Side-chain preferences of a minibinder against an Actinomycetes esterase

A tyrosine projects from a helix of the target, an esterase from Actinomycetes, in the company of a leucine and two loop prolines. Beside this largely nonpolar patch runs a strand whose backbone is available for hydrogen bonding.

The target sequence, which may be one domain of the enzyme, is: MPTPSGQYVVQGEILRKYADADGPSGPLGTPISNELPAPNGGHYSKFQTGVIYWSPRTGAHILSGAIRAAWESSGGPDGPLGYPVSDQRPIPGGSVVDFEHGTITDTGGQPQIVTR

The starting design, a minibinder of 91 residues, is: LKPYRMKSDMIVVHTISDDPNKPNITLLIKRDEGNIVIVDLYVDGRLVKTERVVFTIVETKEGAIIRLEVNGQVFDIKLSKKVFRNLFEEV

Predicted structure:
């Protein structure tokens, strides 16, 4: 799908998180969307390799790859897990993200969701 | 022109080109005093220049245009009325 011409603007706590992750030179690459509203009072911004989701309860956190896909397919911030409360971080054999109401762990390309 | 200052600590603006031979430009614009900002200019994800510059603003029917010059190049940033009001305020 071609990228439309234009400008994307990021600001606030999402931008602070992006800058802390080395901004345009960092692993997320460049923005591919403006800040957009998300359910339950949050916002998100898309980047070349991932997304940052923010809510007033959870702050801004980075999601990417298979964990992001699994979370979004299960309803994202409006789903049973709620917003991310941690960044995606490595574990032996894969990666993990904590959410308001559970976790998603990805080892070997099969994400596992644990709701609590 | 009316005097404005940034409300936010910083803004990222990423420009997109349909032409794959033209570089993608990202400006990280950081608040300084008054109508001054510090701009990090990225070309294809690589930091090229950091410069303390003056911005100007022209209000339009649809919102505003923020103009600044970094590394000898003029950048016009088009903002909708809502985004402009969130990011800038009249002094």
């Amino acid at each position: 799908m071609p990228t439309p011409s234009g400008q994307y603007v990021v600001q606030g706590e999402i931008l602070r998180k992006y800058a802390d992750a080395d901004g345009p030179s960092g692993p997320l690459g460049t923005p591919i969307s403006n800040e957009l509203p998300a359910p339950n009072g949050g916002h998100y911004s898309k980047f070349q390799t991932g997304v940052i989701y923010w809510s007033p309860r959870t702050g801004a956190h980075i999601l990417s790859g298979a964990i992001r896909a699994a979370w979004e397919s299960s309803g994202g911030p409006d789903g049973p897990l709620g917003y991310p409360v941690s960044d995606q971080r490595p574990i032996p054999g894969g990666s993990v993200v904590d959410f308001e109401h559970g976790t998603i762990t990805d080892t070997g390309g099969q994400p596992q969701i644990v709701t609590r | 022109l009316k005097p404005y200052r940034m409300k936010s600590d910083m803004i990222v603006v990423h420009t997109i080109s349909d032409d794959p031979n033209k570089p993608n430009i990202t400006l990280l614009i950081k608040r300084d005093e008054g109508n001054i900002v510090i701009v990090d200019l990225y070309v294809d994800g690589r930091l090229v220049k950091t410069e303390r510059v003056v911005f100007t603003i022209v209000e339009t029917k649809e919102g505003a245009i923020i103009r600044l010059e970094v590394n000898g190049q003029v950048f016009d940033i088009k903002l909708s009325k809502k985004v402009f009001r969130n990011l800038f305020e009249e002094v």

Nothing here has been assayed, and all structures and effects on binding are a model's predictions.

In the starting complex, the binder's second strand pairs with the target's strand, with backbone hydrogen bonds from binder Val12, His14 and Ile16 to target Val10, Tyr8 and Gly6, respectively. Binder Asp9 forms a salt bridge with target Arg16, while binder Thr26 and Tyr42 rest against target Pro24. Each mutation is made in the best binder so far, called the incumbent, and judged against it.

The methionine 10 to arginine mutant is predicted to be a weaker binder than the incumbent. Met10, early in the pairing strand, lies against target Leu15 and Arg16. The mutant cannot be placed reliably on the target, so its contacts are unknown, although repulsion between the new positive charge and target Arg16 is a plausible cause.

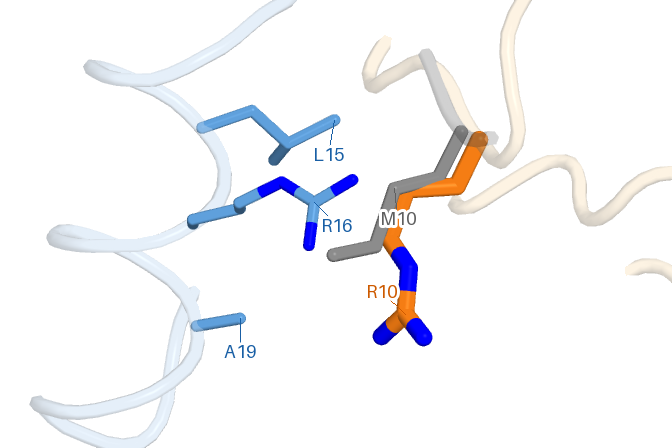
Methionine 10 to arginine, with the old side chain in gray, the new one in orange, and target Leu15, Arg16 and Ala19 in blue. The close-ups each come from a single predicted structure, whose polar contacts are dashed; a bond that most other predictions lack is treated as absent in the text.

If isoleucine 77 is changed to valine, binding is expected to be comparable. Either residue, on the binder's seventh strand, only grazes target Gln7, so the missing methyl group probably contributes little. The incumbent is retained.

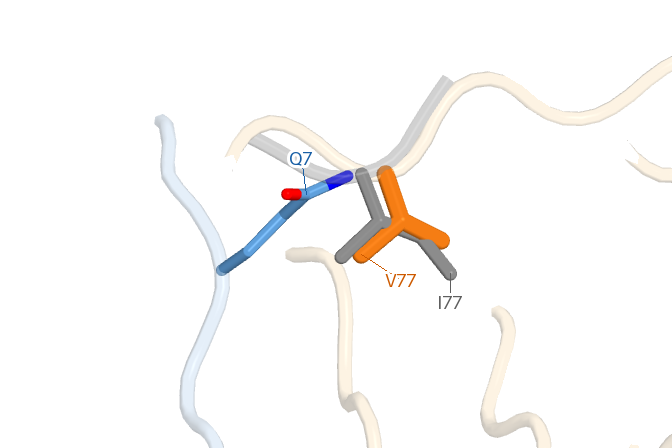
Isoleucine 77 to valine, beside target Gln7.

By the model's reckoning, the leucine 87 to phenylalanine mutant is a weaker binder than the incumbent. Leu87, in the binder's helix, leans on target Gln11. No dependable arrangement of the complex emerges with phenylalanine, whose rigid ring may be hard to accommodate beside that polar side chain.

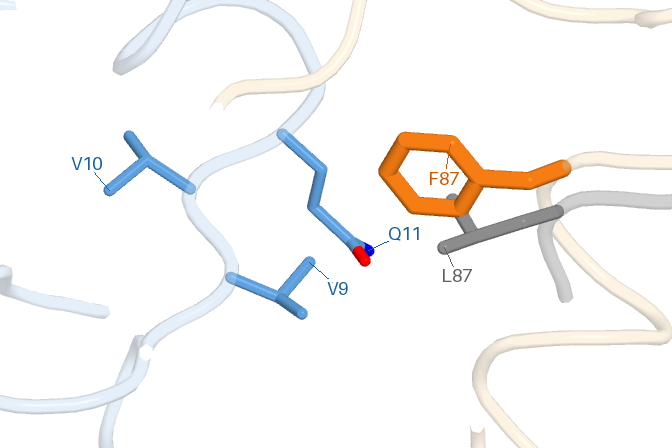
Leucine 87 to phenylalanine, with target Val9, Val10 and Gln11.

Predicted affinity after the mutation of isoleucine 11 to leucine stands above that of the incumbent. This residue of the pairing strand brushes target Val10 and Leu15 in both forms, and as leucine also skims Val9. Elsewhere, binder Val12, Ile16 and Leu79 gain contact with target Val10, Gly6 and Val9, respectively, while binder Leu28 leaves target Leu15. Moving the side-chain branch away from the backbone may let the strand settle more favorably. Leu11 is carried forward.

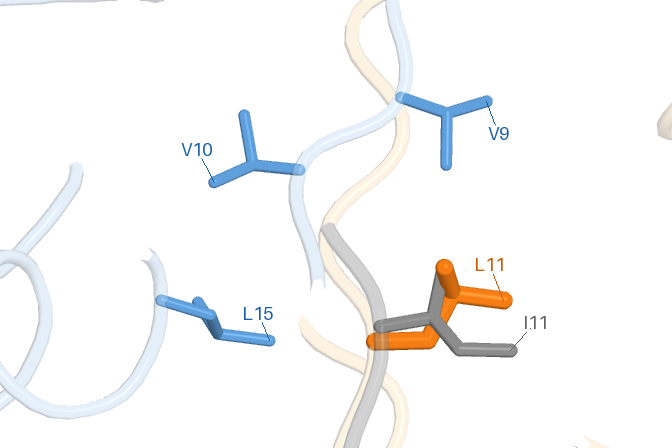
Isoleucine 11 to leucine, with target Val9, Val10 and Leu15.

With leucine 87 to asparagine on the binder, computed affinity is greatly increased. Where leucine merely rests on target Gln11, asparagine forms a hydrogen bond with it. Binder Val83 replaces Leu79 against target Val9, while binder Val12 loses target Tyr18 and binder Asp76 loses its hydrogen bond to target Gln7. Together with the phenylalanine result, this suggests that the glutamine's amide prefers a compact polar partner to hydrophobic bulk. Asn87 joins Leu11 in the incumbent.

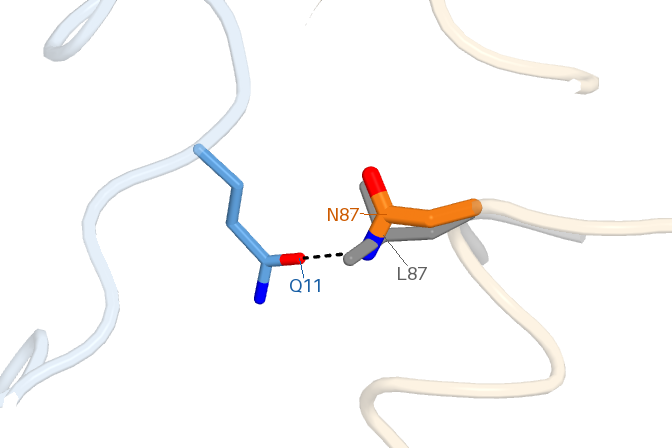
Leucine 87 to asparagine, beside target Gln11.

The threonine 26 to tyrosine mutant is predicted to be a far weaker binder than the incumbent. Thr26, on the third strand, meets target Pro24, and tyrosine extends to Tyr18 and Pro31 as well. However, the hydrogen bond from the backbone of binder Gly45 to target Ser25 disappears, as does the contact of binder Val83 with target Val9. The ring seems to win its extra surface by disturbing the fit elsewhere.

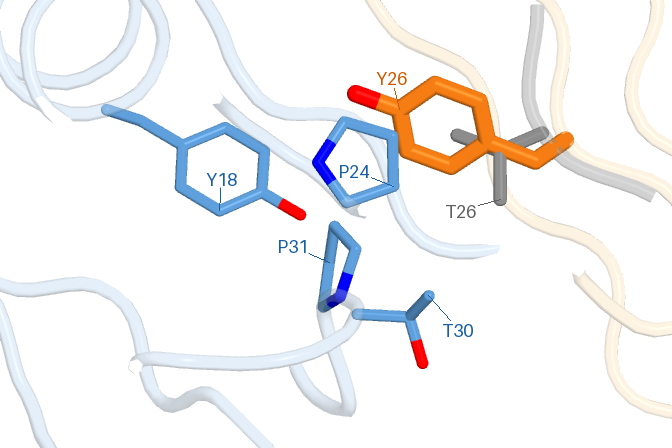
Threonine 26 to tyrosine, with target Tyr18, Pro24, Thr30 and Pro31.

If valine 12 is changed to arginine, binding is expected to be much poorer. Val12 pairs with the backbone of target Val10 and sets its side chain against Val10 and Leu15. The mutant yields no trustworthy bound structure, but burying a charge among these nonpolar groups would presumably be costly.

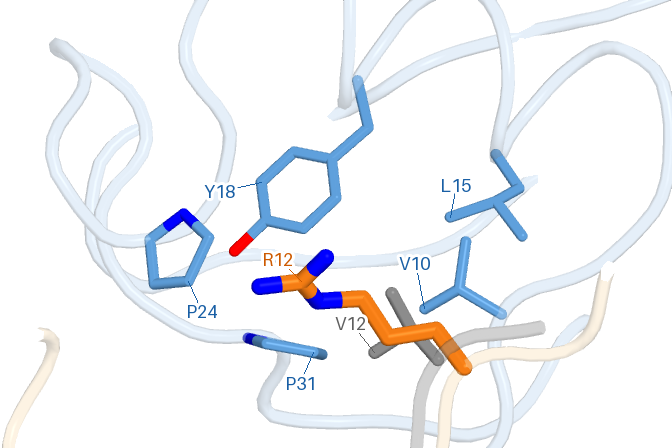
Valine 12 to arginine, with target Val10, Leu15, Tyr18, Pro24 and Pro31.

By the model's reckoning, the valine 12 to tryptophan mutant binds far more weakly than the incumbent. Tryptophan keeps the valine's contacts and adds target Tyr18, Pro24 and Pro31. Meanwhile, binder Met10 loses target Ala19, binder Thr26 loses target Pro24, and binder Gly45 no longer bonds to target Ser25. The indole suits the patch chemically but is probably large enough to wedge its neighbors away.

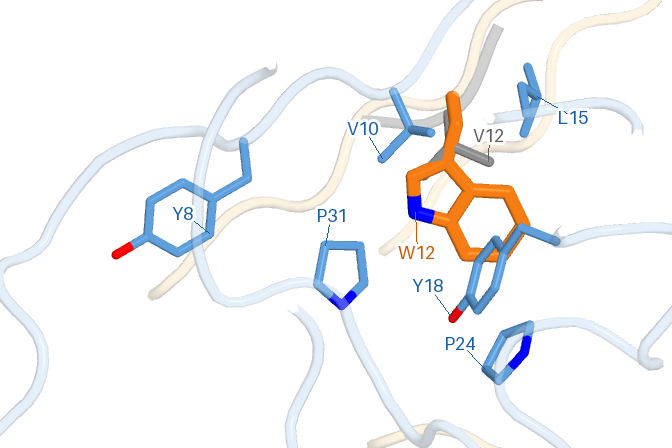
Valine 12 to tryptophan, with target Tyr8, Val10, Leu15, Tyr18, Pro24 and Pro31.

Modelled affinity after the mutation of tyrosine 42 to isoleucine stands far below that of the incumbent. Both residues reach target Pro24 from the fourth strand. Some contacts form along the pairing strand, while binder Met10 parts from target Arg16 and binder Val83 from target Val9. These changes do not clearly explain so large a loss, though a branched side chain may be a poor substitute for a flat ring against proline.

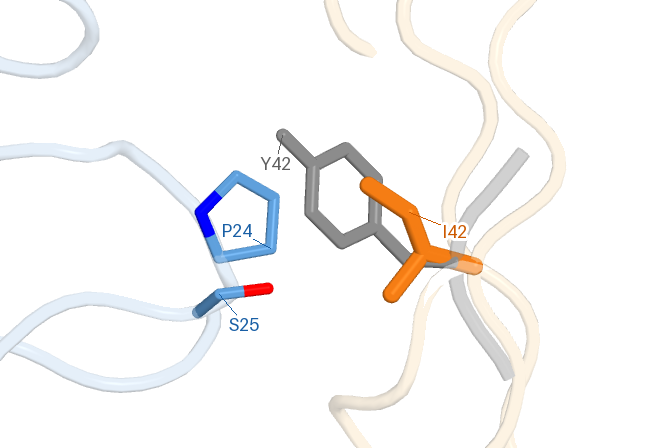
Tyrosine 42 to isoleucine, with target Pro24 and Ser25.

With aspartate 18 to arginine on the binder, predicted affinity matches that of the incumbent, which is kept. This loop residue lies against target Pro4 before and after the mutation. Tolerance of a charge reversal suggests that electrostatics matter little here.

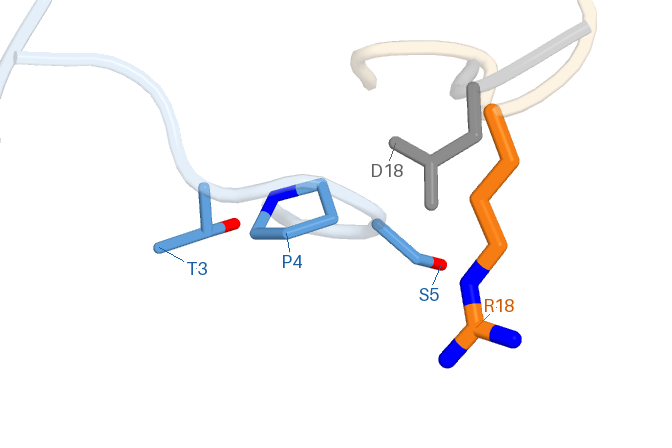
Aspartate 18 to arginine, with target Thr3, Pro4 and Ser5.

The methionine 10 to phenylalanine mutant is computed to be a much weaker binder than the incumbent. Met10 at this stage lies along target Leu15, Arg16 and Ala19, and the mutant has no reliable placement to compare with it. Since arginine also fares poorly, the helix surface may admit neither a charged group nor a stiff ring at this position.

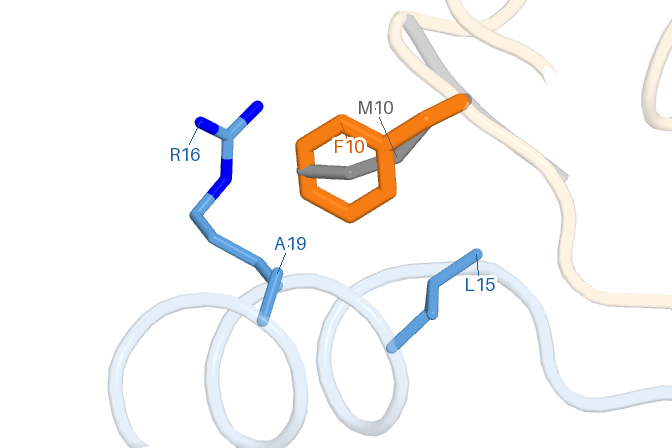
Methionine 10 to phenylalanine, with target Leu15, Arg16 and Ala19.

If threonine 15 is changed to serine, binding is expected to be about the same. Although it belongs to the pairing strand, either residue makes only glancing contact with target Gly6. Binder Met10 loses its contact with target Arg16 at no evident cost, and the incumbent is unchanged.

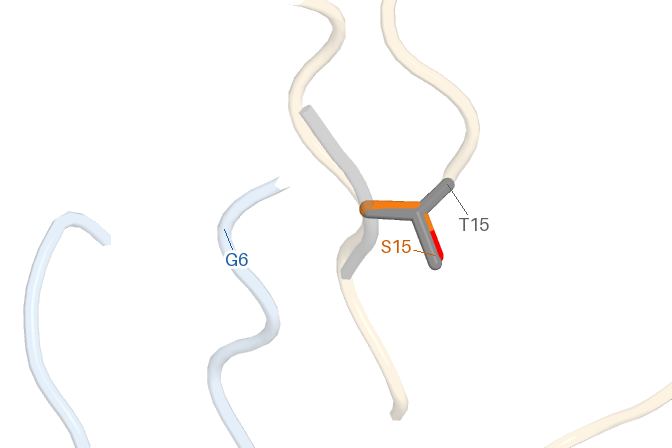
Threonine 15 to serine, beside target Gly6.

By the model's reckoning, the valine 13 to aspartate mutant is a far weaker binder than the incumbent. Val13 sits against target Gln7, whereas aspartate contacts target Tyr8 and pairs with its backbone as the binder shifts. Binder Leu11 now pairs with target Val10, binder Asp9 loses its salt bridge, and binder Met10 leaves target Leu15 and Arg16. Aspartate is a poor strand former, and the pairing appears to have slipped out of register.

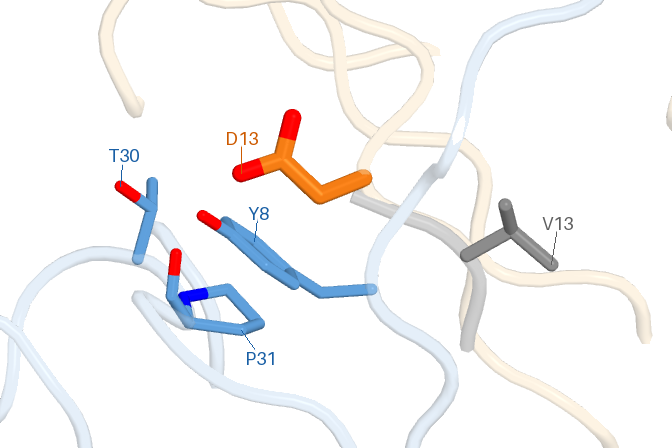
Valine 13 to aspartate, with the old binder laid onto the new pose and target Tyr8, Thr30 and Pro31 drawn.

Predicted affinity after the mutation of tyrosine 42 to arginine stands below that of the incumbent. Arginine still meets target Pro24 and adds a hydrogen bond to Ser25, but among other rearrangements binder Gly45 loses its own bond to that serine. A long side chain with a planar end may replace the ring in part, which would explain a smaller penalty than with isoleucine.

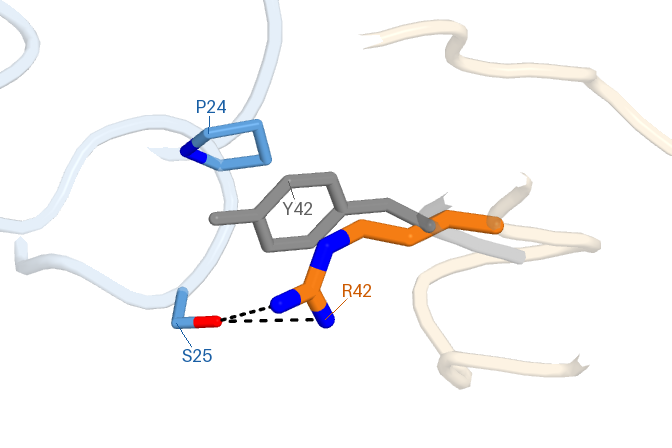
Tyrosine 42 to arginine, with target Pro24 and Ser25.

With tyrosine 42 to serine on the binder, computed affinity is sharply decreased. Serine retains a hydroxyl but scarcely reaches target Pro24 or Ser25, so the tyrosine's packing against the proline is largely gone. All three substitutions at this position are consistent with a need for a broad, flat surface over that proline.

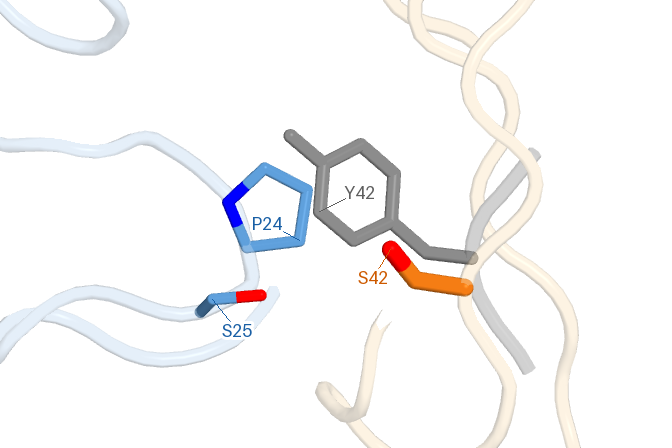
Tyrosine 42 to serine, with target Pro24 and Ser25.

The leucine 47 to threonine mutant is predicted to bind more weakly than the incumbent. Both residues, on the fifth strand, are at the limit of contact with target Ser25, and the changes elsewhere are gains, such as binder Val12 meeting target Tyr18. The contacts do not account for this result.

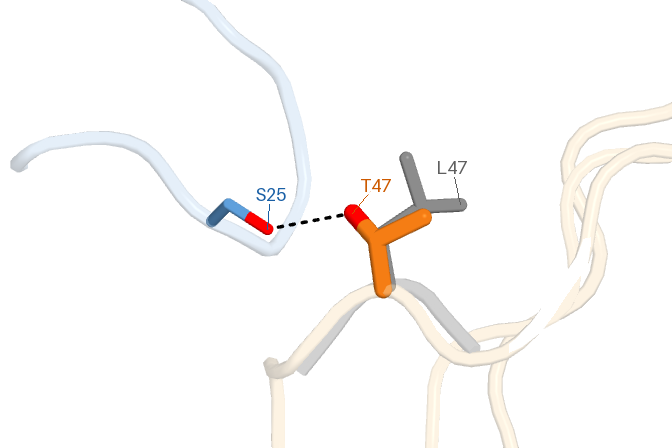
Leucine 47 to threonine, beside target Ser25.

If valine 12 is changed to leucine, binding is expected to be better. Leucine preserves the backbone pairing and the contacts with target Val10 and Leu15, and extends to Tyr18 and Pro24. Binder Met10 gives up target Arg16 and Ala19, but binder Thr26 and Gly45 keep the loop contacts that they lose with tryptophan. Leucine thus appears to fill the nonpolar patch without crowding it, and this mutant becomes the incumbent.

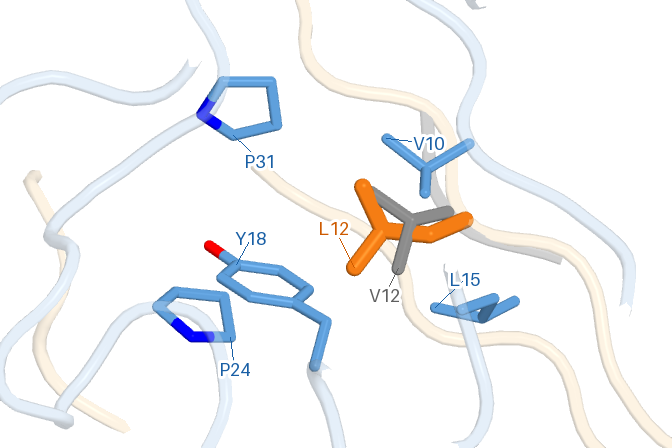
Valine 12 to leucine, with target Val10, Leu15, Tyr18, Pro24 and Pro31.

By the model's reckoning, the methionine 10 to glycine mutant is as good a binder as the incumbent. With Leu12 present, Met10 rests only on target Leu15, and glycine just skirts that residue and Gln11. The side chain seems dispensable in this background, so arginine and phenylalanine probably do harm through what they introduce. Met10 is retained.

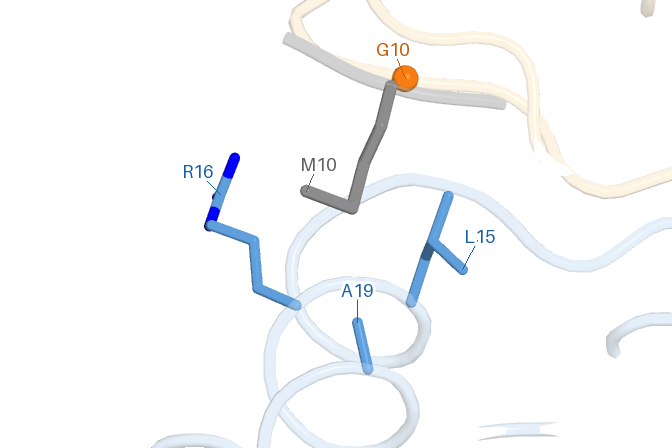
Methionine 10 to glycine, with target Leu15, Arg16 and Ala19.

Modelled affinity after the mutation of asparagine 86 to aspartate stands level with that of the incumbent. Asn86, in the binder's helix, hardly meets target Gln11, whereas aspartate forms a hydrogen bond with it. The cost of stripping water from a carboxylate may offset the new bond, and the mutation is not kept.

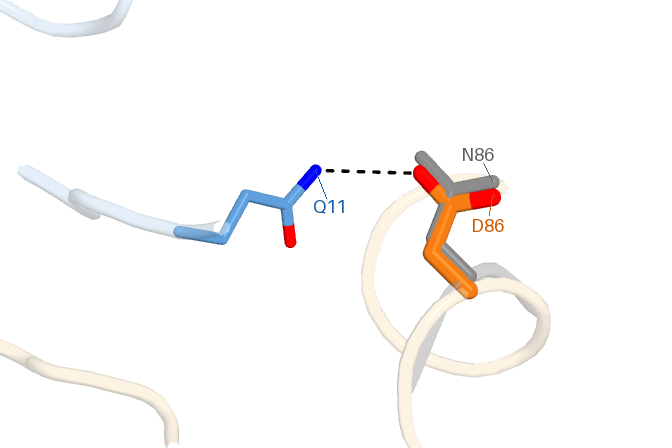
Asparagine 86 to aspartate, beside target Gln11.

The best design overall combines isoleucine 11 to leucine, valine 12 to leucine and leucine 87 to asparagine. It is predicted to bind far better than the starting design, and its interface is modelled with confidence.

Its sequence is: LKPYRMKSDMLLVHTISDDPNKPNITLLIKRDEGNIVIVDLYVDGRLVKTERVVFTIVETKEGAIIRLEVNGQVFDIKLSKKVFRNNFEEV

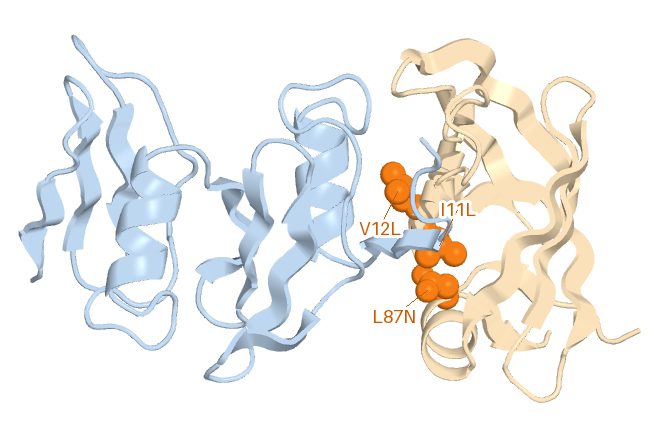
The final complex, with the target in pale blue, the binder in pale orange, and the side chains that differ from the start as orange spheres.

Against this target, the predictions favor a binder strand held in register by backbone bonds from positions 12, 14 and 16 to target Val10, Tyr8 and Gly6, with binder Asp9 placed beside target Arg16. Along that strand they prefer leucine to isoleucine at 11, a strand-forming residue such as valine at 13, and a medium-sized aliphatic side chain at 12, where leucine reaches target Leu15, Tyr18 and Pro24. At the target's Pro24 and Ser25 loop, they favor a small residue at binder position 26, tyrosine at 42 and an undisturbed Gly45 backbone. Opposite target Gln11, they favor a compact hydrogen-bonding residue such as asparagine at 87.

Binder positions 15, 18, 77 and 86 tolerate the substitutions tried, while position 47 does better with leucine than threonine for reasons that remain unclear. The predictions disfavor arginine or a bulky aromatic at 10 and 12, aspartate at 13, and large rings at 26 and 87. Added contact appears most useful when it leaves the strand pairing and the neighboring loop contacts in place.